# Recognition of an OmpA/MotB Family Protein by a Helical Minibinder

The target is an OmpA/MotB family protein from Alcaligenaceae. None of the binders described here was made or tested in a laboratory; the structures and the binding effects alike are computed predictions.

Target sequence: MSFRISNEILFPSGQADLALTGSDVLDRLANVLARNPYPLSIEGHTDIIPIQNDRFASNWELATARATSVVRYLSRHGIASDRMRAVGYAHTRPLTTNDTPQGRSTNRRVELIMDIPPAR

Starting binder, the first reference: SHTIDLLSQLMRLVADIPPEEVADYFARAFARLKDPEAKRIKFAAMKELAALYEARAKSEEARRELRELPAEVERRLRRLEQ

Folding the sequences together gives this model.
């Protein structure tokens, strides 16, 4: 099971620090996530367009730092740290084409993957 | 595993899209979920995010639609499962 959150909701452009809109969304999701103990993988994704700025050398560093920011935020807001991992995939796991602005927007996301055990 | 894009759909409701389309989207998406635990968690997330966007909505009509969204999704889901 997964949740997809647009990078534009979570972060300012080219940054890994959470925007207010991002922290507001994560506050509400933390209420739901705290009700079960299931493992969580927090996975950062970019589009194909290379980022290059003074803070991040590549989409790998950006994607991983963004996943880390989400993990740290959830940990401070009641989600056990040992449930979580932070992963960066950069542009390598697109949901759709990188050839259009709409496709690139869809690919720019953080995924929260919850490992729900099979029913008994 | 199915992914439901709760944030994009709720933002469409606030951004002047007919509320029937948003409620129908969630009802159809939940009807496709086979795992009851996944369905329960996704529904709870929709309720929490609807409350967030209700508090941020700028018109009383948008606030009312977001406040009523969970019940409307449940009604539509029951009709789909008949």
């Amino acid at each position: 099971m997964s949740f997809r959150i647009s990078n534009e909701i979570l972060f300012p452009s080219g940054q890994a620090d959470l925007a207010l809109t991002g922290s507001d969304v994560l506050d509400r999701l933390a209420n739901v996530l705290a009700r079960n103990p299931y493992p969580l993988s927090i996975e950062g994704h970019t589009d194909i367009i290379p980022i290059q700025n003074d803070r991040f050398a590549s989409n790998w560093e950006l994607a991983t730092a963004r996943a880390t920011s989400v993990v740290r935020y959830l940990s401070r807001h009641g989600i056990a740290s040992d449930r979580m991992r932070a992963v960066g995939y950069a542009h390598t796991r697109p949901l759709t084409t990188n050839d259009t602005p709409q496709g690139r927007s869809t690919n720019r996301r953080v995924e929260l993957i919850m490992d729900i055990p099979p029913a008994r | 595993s199915h992914t439901i894009d709760l944030l994009s759909q709720l933002m469409r409701l606030v951004a002047d899209i007919p509320p029937e389309e948003v409620a129908d989207y969630f009802a159809r998406a939940f009807a496709r979920l086979k795992d009851p635990e996944a369905k329960r968690i996704k529904f709870a997330a929709m309720k929490e995010l609807a409350a967030l966007y209700e508090a941020r909505a700028k018109s009383e009509e948008a606030r009312r639609e977001l406040r009523e969204l969970p019940a409307e999704v449940e009604r539509r889901l029951r009709r789909l499962e008949q």

## Trial 1: L7A + K42Q + E48A + L52A

For binding to the target, L7A + K42Q + E48A + L52A was predicted to be strongly harmful, so the starting design remained the reference. Binder L7, on helix 1, had packed against target I5, I9 and V25; A7 kept only I5 among these. On helix 3, A48 lost the salt bridge to target R28, and A52 kept V25 but lost D24 and R28. Q42 preserved lysine's contacts, including the hydrogen bond to the backbone of S2. The likely cause was lost apolar surface and charge pairing, though the four effects cannot be separated.

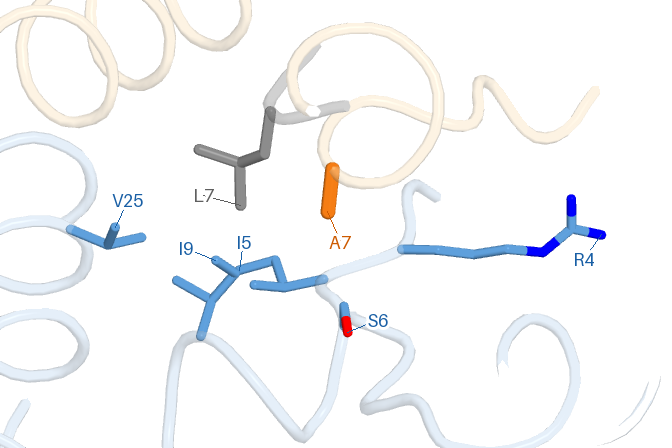
Close-up of L7A, with the old side chain in gray, the new one in orange and target residues including I5, I9 and V25 in blue. Throughout, dashed lines are the polar contacts of just the one model drawn; a bond that most other predictions lack is treated as absent in the text.

## Trial 2: L6F + A38G + A44V

The L6F + A38G + A44V variant was scored, and the predicted verdict was detrimental by a wide margin; the reference stood. In the reference, L6 on helix 1 lay against target F3, while A38 and A44 on helix 3 touched M1 and V32. The model gave no reliable bound arrangement for the variant, so its new contacts cannot be read. Glycine tends to loosen helices, and the other two side chains were bulkier; either change may have contributed.

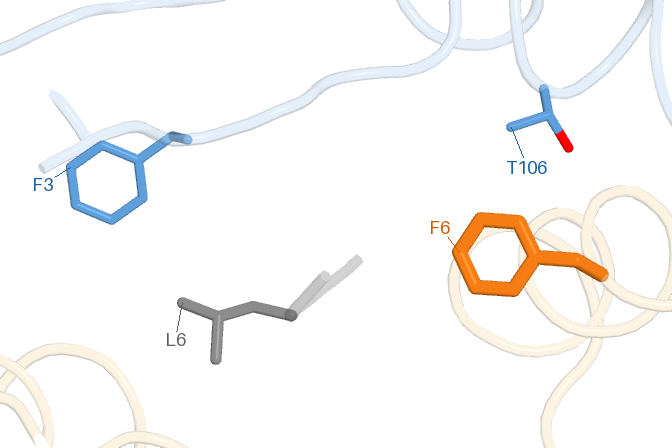
Close-up of L6F, with the variant laid onto the earlier design's pose, near target F3 and T106.

## Trial 3: S1L + L49V + L52F + Y53H

In terms of binding the target, S1L + L49V + L52F + Y53H presumably made the binder far inferior to the reference, which was kept. L49 and L52, both on helix 3, had covered target V25, with L52 also reaching D24 and R28. S1 had no lasting contact and Y53 only grazed V25. Again the predicted complex was too uncertain to show what the new side chains did. The two leucine positions were the more exposed to harm, but the trial does not isolate either.

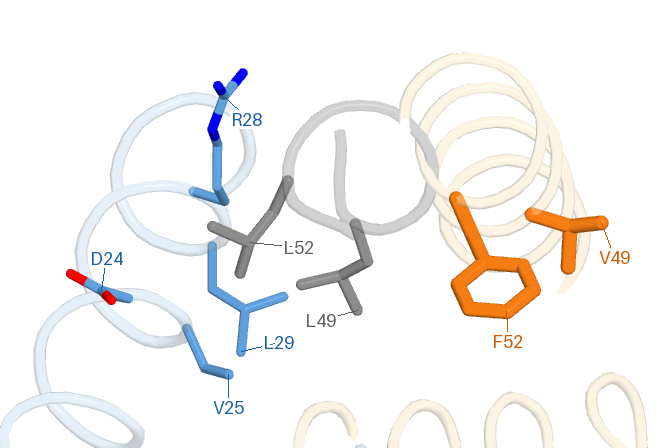
Close-up of L52F and L49V, with the variant laid onto the earlier design's pose, near target D24, V25, R28 and L29.

## Trial 4: L7V

With L7V made in this binder, predicted binding to the target stayed put, and the reference was unchanged. The shorter valine on helix 1 lost contact with target I5 but still packed against I9 and V25. Both side chains are apolar, which probably explains why the exchange was tolerated.

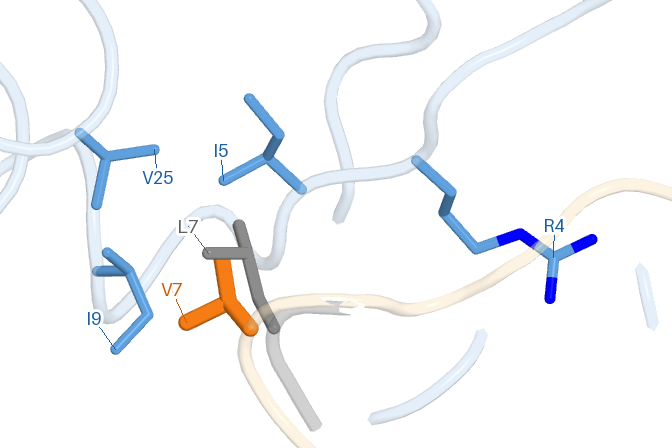
Close-up of L7V beside target R4, I5, I9 and V25.

## Trial 5: K42E

On the computed evidence, K42E was a large loss for binding, and the reference was retained. K42 on helix 3 had lain along target M1 and F3 and hydrogen-bonded to the backbone of S2. The substitution reversed its charge, and the model no longer placed the complex with confidence. A plausible reason is that a negative charge fits poorly beside the apolar M1 and F3.

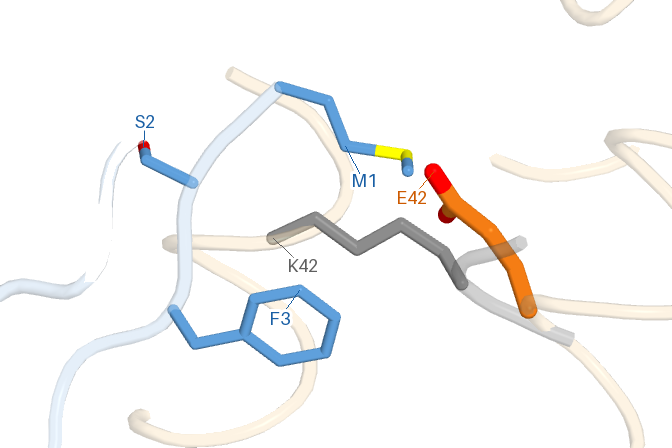
Close-up of K42E near target M1, S2 and F3.

## Trial 6: K42A

Model output for K42A: improved binding to the target. The variant became the new reference. Alanine gave up lysine's hydrogen bond to S2 and its contact with M1, keeping only F3. Meanwhile, the binder's first strand engaged more fully: H2 and I4 formed backbone hydrogen bonds with S2, and I4 packed on F3. Set beside K42E, this suggests that a small, uncharged residue suits this apolar patch, and that lysine's hydrogen bond was dispensable.

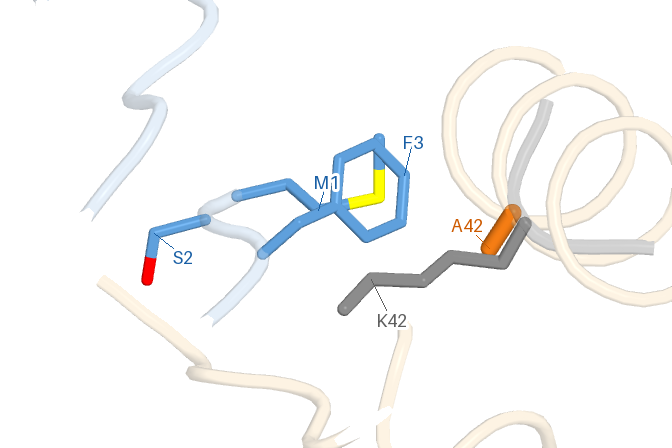
Close-up of K42A near target M1, S2 and F3.

## Trial 7: I4E + A44L + R56S

For binding to the target, I4E + A44L + R56S was predicted to be severely harmful; the K42A design remained the reference. There, I4 on strand 1 packed on target M1 and F3 and paired through its backbone with S2 and R4. A44 met V32, and R56 on helix 3 formed a salt bridge with D24. No trustworthy pose emerged for the variant. Placing a charge at I4's apolar site and removing the charge opposite D24 are both reasonable suspects, but neither was tested alone.

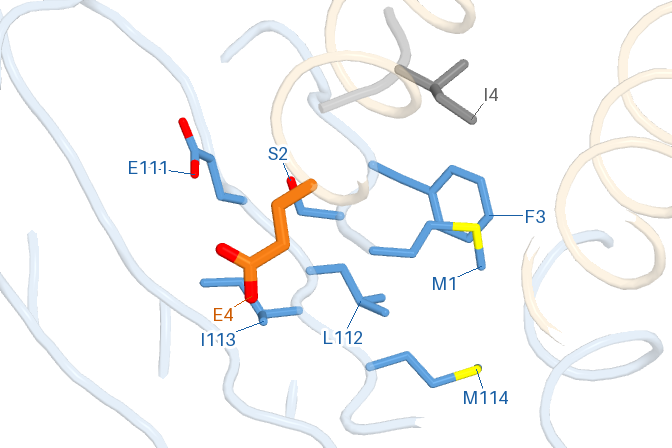
Close-up of I4E, with the variant laid onto the earlier design's pose, near target residues including M1, S2, F3 and M114.

## Trial 8: H2V + L7V + M11R + D35N

The H2V + L7V + M11R + D35N variant was scored, and the predicted verdict was beneficial; it became the reference. V2 kept the strand's backbone hydrogen bond with target S2, and V7 kept I9 and V25. On helix 1, R11 now packed on I9, where M11 had made no lasting contact. In the loop before helix 3, N35 hydrogen-bonded to the backbone of P117, which D35 had hardly approached. Since L7V alone had been neutral, the gain probably needed one or more of the other substitutions; which one is unresolved.

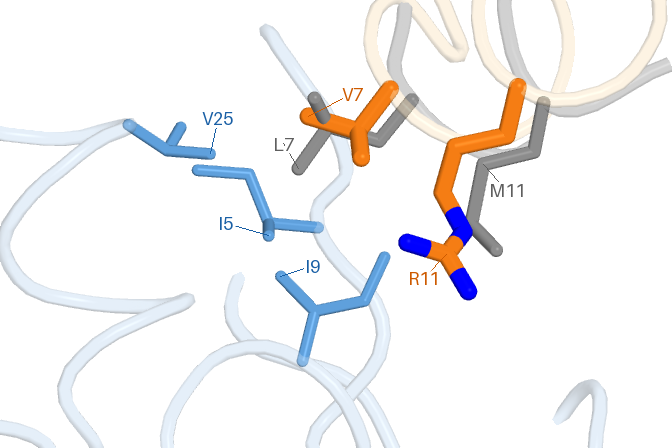
Close-up of L7V and M11R beside target I5, I9 and V25.

## Trial 9: D5F + L33M + L52V

In terms of binding the target, D5F + L33M + L52V presumably made the binder greatly inferior to the reference, which stayed in place. F5, in the loop after strand 1, gained packing on target R4, and M33 held L33's contact with M1. V52 kept D24 and R28 but lost V25. Elsewhere, I4 lost M1, A45 lost V32 and L49 lost R28. The added aromatic contact evidently did not compensate for this wider loosening, whose origin among the three is unclear.

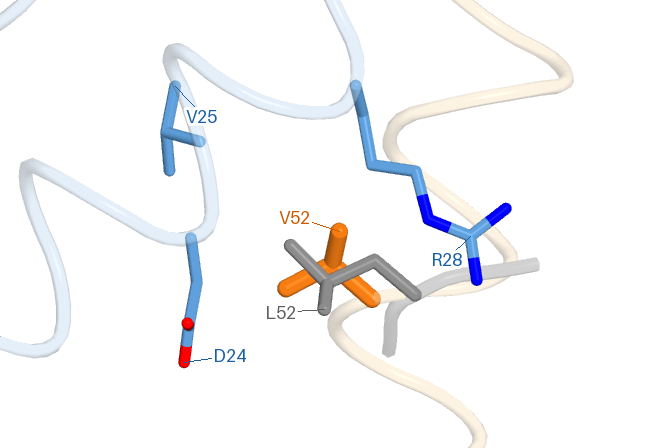
Close-up of L52V near target D24, V25 and R28.

## Trial 10: L52N

With L52N made in this binder, predicted binding to the target went down, and the reference was kept. This single substitution tested the helix 3 leucine directly. N52 still touched R28 but lost D24 and V25. A polar amide is a poor replacement for leucine against apolar V25, which probably accounts for the loss.

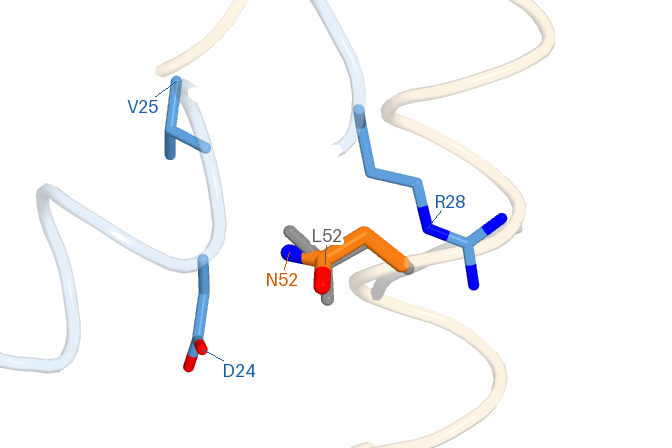
Close-up of L52N near target D24, V25 and R28.

## Trial 11: E60P

On the computed evidence, E60P was a non-event for binding, and the reference did not change. Position 60 lies on helix 4 and had no lasting target contact before or after. A new backbone hydrogen bond from E48 to target R28 appeared, without a matching gain in predicted binding.

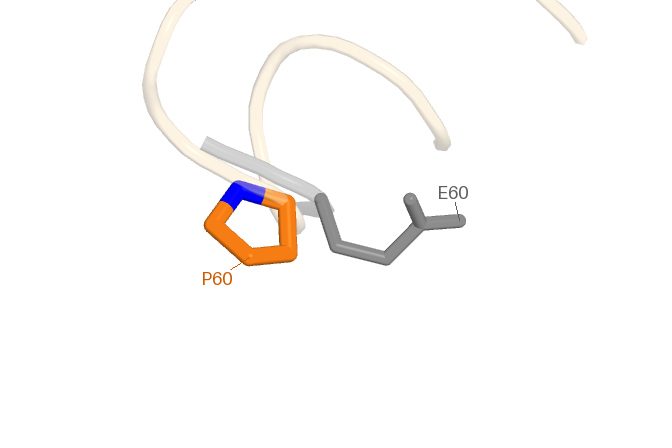
Close-up of E60P, with no target residue near enough to be drawn.

## Trial 12: I17A + S59T + E61R

Model output for I17A + S59T + E61R: improved binding to the target. The variant became the reference. Position 17 is in the loop after helix 1, 59 is in a loop and 61 is on helix 4; none made a lasting target contact in either design. E48 again gained a backbone hydrogen bond to R28, but the same bond had accompanied the neutral E60P. The contacts therefore leave the improvement unexplained.

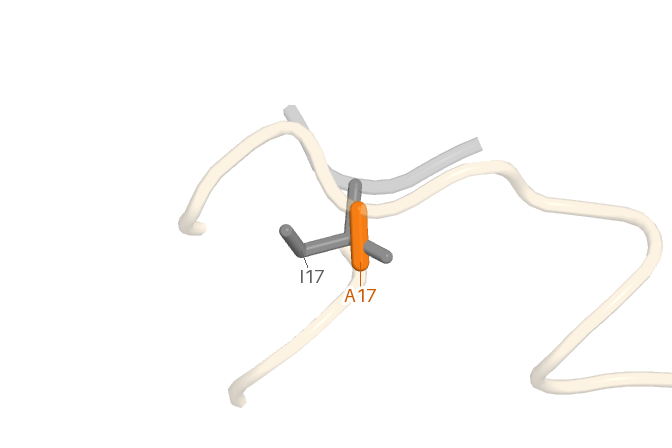
Close-up of I17A, with no target residue near enough to be drawn.

## Trial 13: V2N + T3S + D5Q + L49V

For binding to the target, V2N + T3S + D5Q + L49V was predicted to be inconsequential, so the reference held. N2 lost the backbone hydrogen bond with S2. S3 exchanged its partners, packing on S2 and hydrogen-bonding to R4, while Q5 packed on R4. On helix 3, V49 kept L29 but lost V25 and R28. New contacts from A38 to M1 and A42 to F3 may have offset these losses.

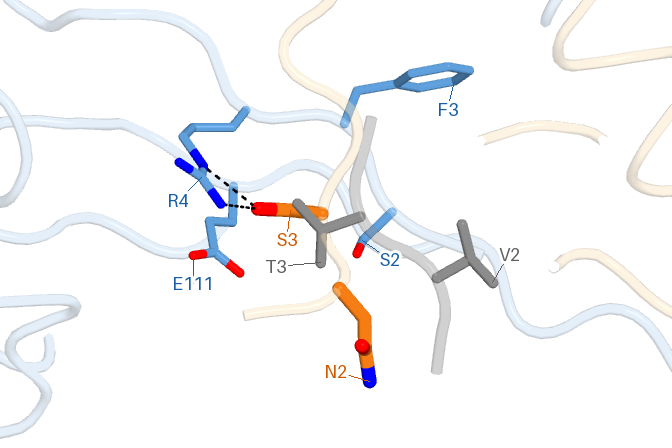
Close-up of T3S and V2N near target S2, F3, R4 and E111.

## Trial 14: P18S + N35H + A45L + L52A

The P18S + N35H + A45L + L52A variant was scored, and the predicted verdict was heavily detrimental; the reference remained. H35 kept the hydrogen bond to the backbone of P117 and added I116, P118 and A119. L45 spread from F3 and V32 onto L29, but A52 retained only R28, and E37 lost its hydrogen bond to Y38. S18, like P18, lay away from the target. More contacts at two positions did not rescue the design, perhaps because the added bulk disturbed neighboring packing.

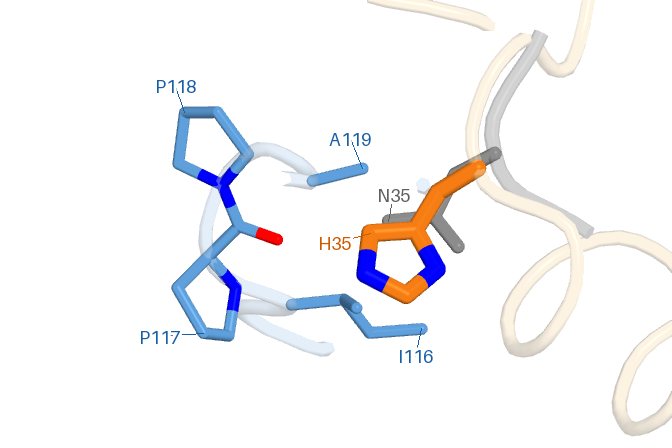
Close-up of N35H near target I116, P117, P118 and A119.

## Trial 15: L6Y + A51L + L52F

In terms of binding the target, L6Y + A51L + L52F presumably made the binder far inferior to the reference, which was not replaced. Y6 still met F3, and L51 packed on R28, which A51 had only skimmed. F52 held D24 and V25 but lost R28. On strand 1, I4 lost its packing on M1 and F3 and its backbone pairing with R4. Larger side chains may have shifted the binder away from that strand, though the responsible substitution is unknown.

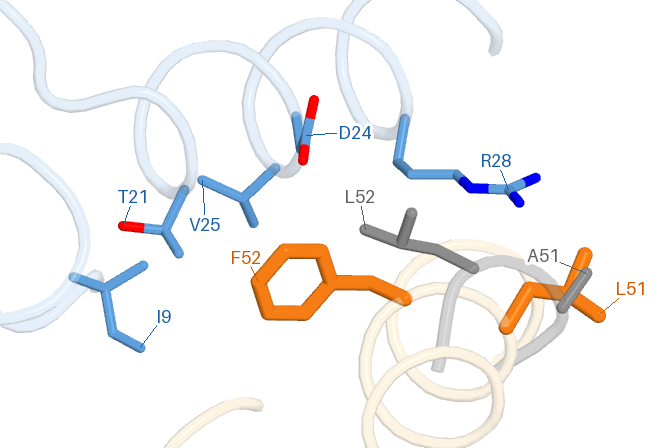
Close-up of L52F and A51L near target residues including D24, V25 and R28.

## Trial 16: R11L + A45L + L49R

With R11L + A45L + L49R made in this binder, predicted binding to the target fell sharply, and the reference was kept. L11 barely met I9, which R11 had covered. L45 added L29 to its contacts with F3 and V32, while R49 kept V25 but lost R28 and L29. E48 also lost its packing and backbone hydrogen bond to R28. Arginine at 49 brought a positive charge near positively charged R28, a likely but unisolated contributor.

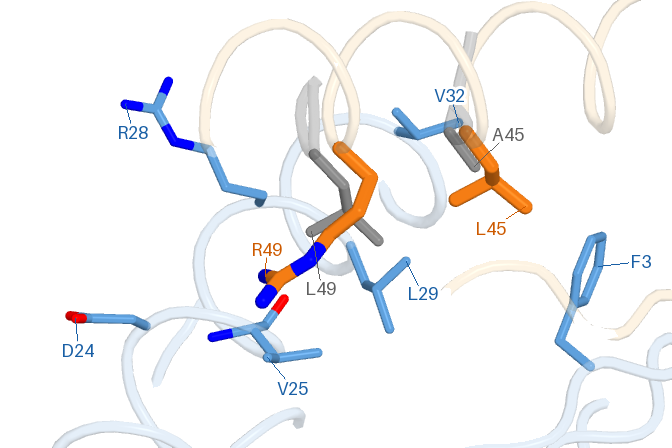
Close-up of A45L and L49R near target residues including F3, V25, R28, L29 and V32.

## Trial 17: E37V + E48Q + L49V + L52K

On the computed evidence, E37V + E48Q + L49V + L52K was a loss for binding, and the reference stayed. V37 still packed on Y38 and I116 but lost the hydrogen bond to Y38. Q48 hydrogen-bonded to R28 without the salt bridge. V49 kept only L29, and K52 paired with D24 while sitting close to like-charged R28. The new salt bridge did not make up for the combined losses.

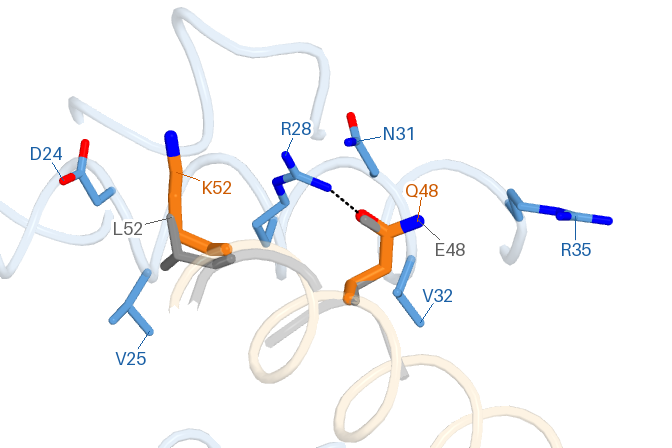
Close-up of E48Q and L52K near target residues including D24, V25, R28 and V32.

## Trial 18: L6S + I41E + E48D + L52F

Model output for L6S + I41E + E48D + L52F: severely impaired binding to the target. The reference was unchanged. I41 on helix 3 had packed on M1, Y38 and M114, and L6 on F3; both apolar side chains became polar or charged. D48 kept the negative charge on a shorter side chain. The bound pose was unreliable, so individual effects cannot be traced, but polarity at apolar sites is a plausible cause.

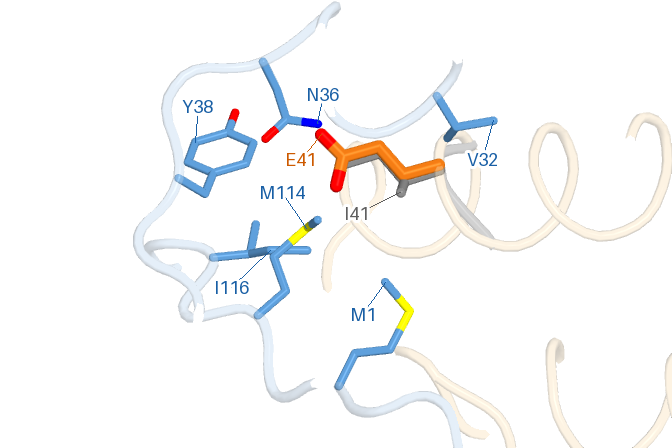
Close-up of I41E, with the variant laid onto the earlier design's pose, near target residues including M1, Y38 and M114.

## The final design

The best design was the one reached with I17A + S59T + E61R. It also carried K42A, H2V, L7V, M11R and D35N, and its predicted binding was far better than the starting binder's.

Final binder: SVTIDLVSQLRRLVADAPPEEVADYFARAFARLKNPEAKRIAFAAMKELAALYEARAKTERARRELRELPAEVERRLRRLEQ

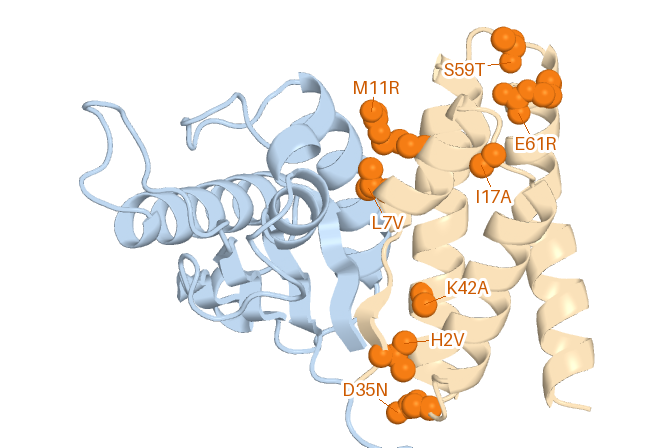
The whole final complex, with the target in pale blue, the binder in pale orange and the side chains that differ from the start as orange spheres.

## What this target wants from a binder

The predictions favor a binder that lays a strand and two helices across the target. On strand 1, the backbone pairs with S2 and R4 while I4 covers M1 and F3. Positions 2, 3 and 5 tolerated a joint change.

Helix 1 should present apolar side chains: leucine at 6 toward F3, and leucine or valine at 7 toward I9 and V25. Every design that replaced L6 fared far worse, though always alongside other substitutions. Arginine at 11, packed on I9, belonged to an improved design.

Helix 3 carries most of the interface. Leucine at 52 is the best-supported choice: asparagine alone weakened predicted binding, and no combination replacing this leucine did better than its reference. Valine at 49 was tolerated in one combination, but arginine appeared only in a losing one. I41 suits the apolar surface of M1, Y38 and M114. Position 42 favors small, uncharged alanine and disfavors glutamate, as single substitutions showed. Alanine at 45 appears preferable to leucine, which twice accompanied large losses despite added contacts.

Charge is useful where it has a partner: E48 with R28, and R56 with D24. Asparagine at 35 offers a hydrogen bond to the backbone of P117. The predictions caution against polar groups facing V25, negative charge beside M1 and F3, and counting contacts as a substitute for overall fit. They also show that residues far from the target can matter for reasons the contacts do not reveal.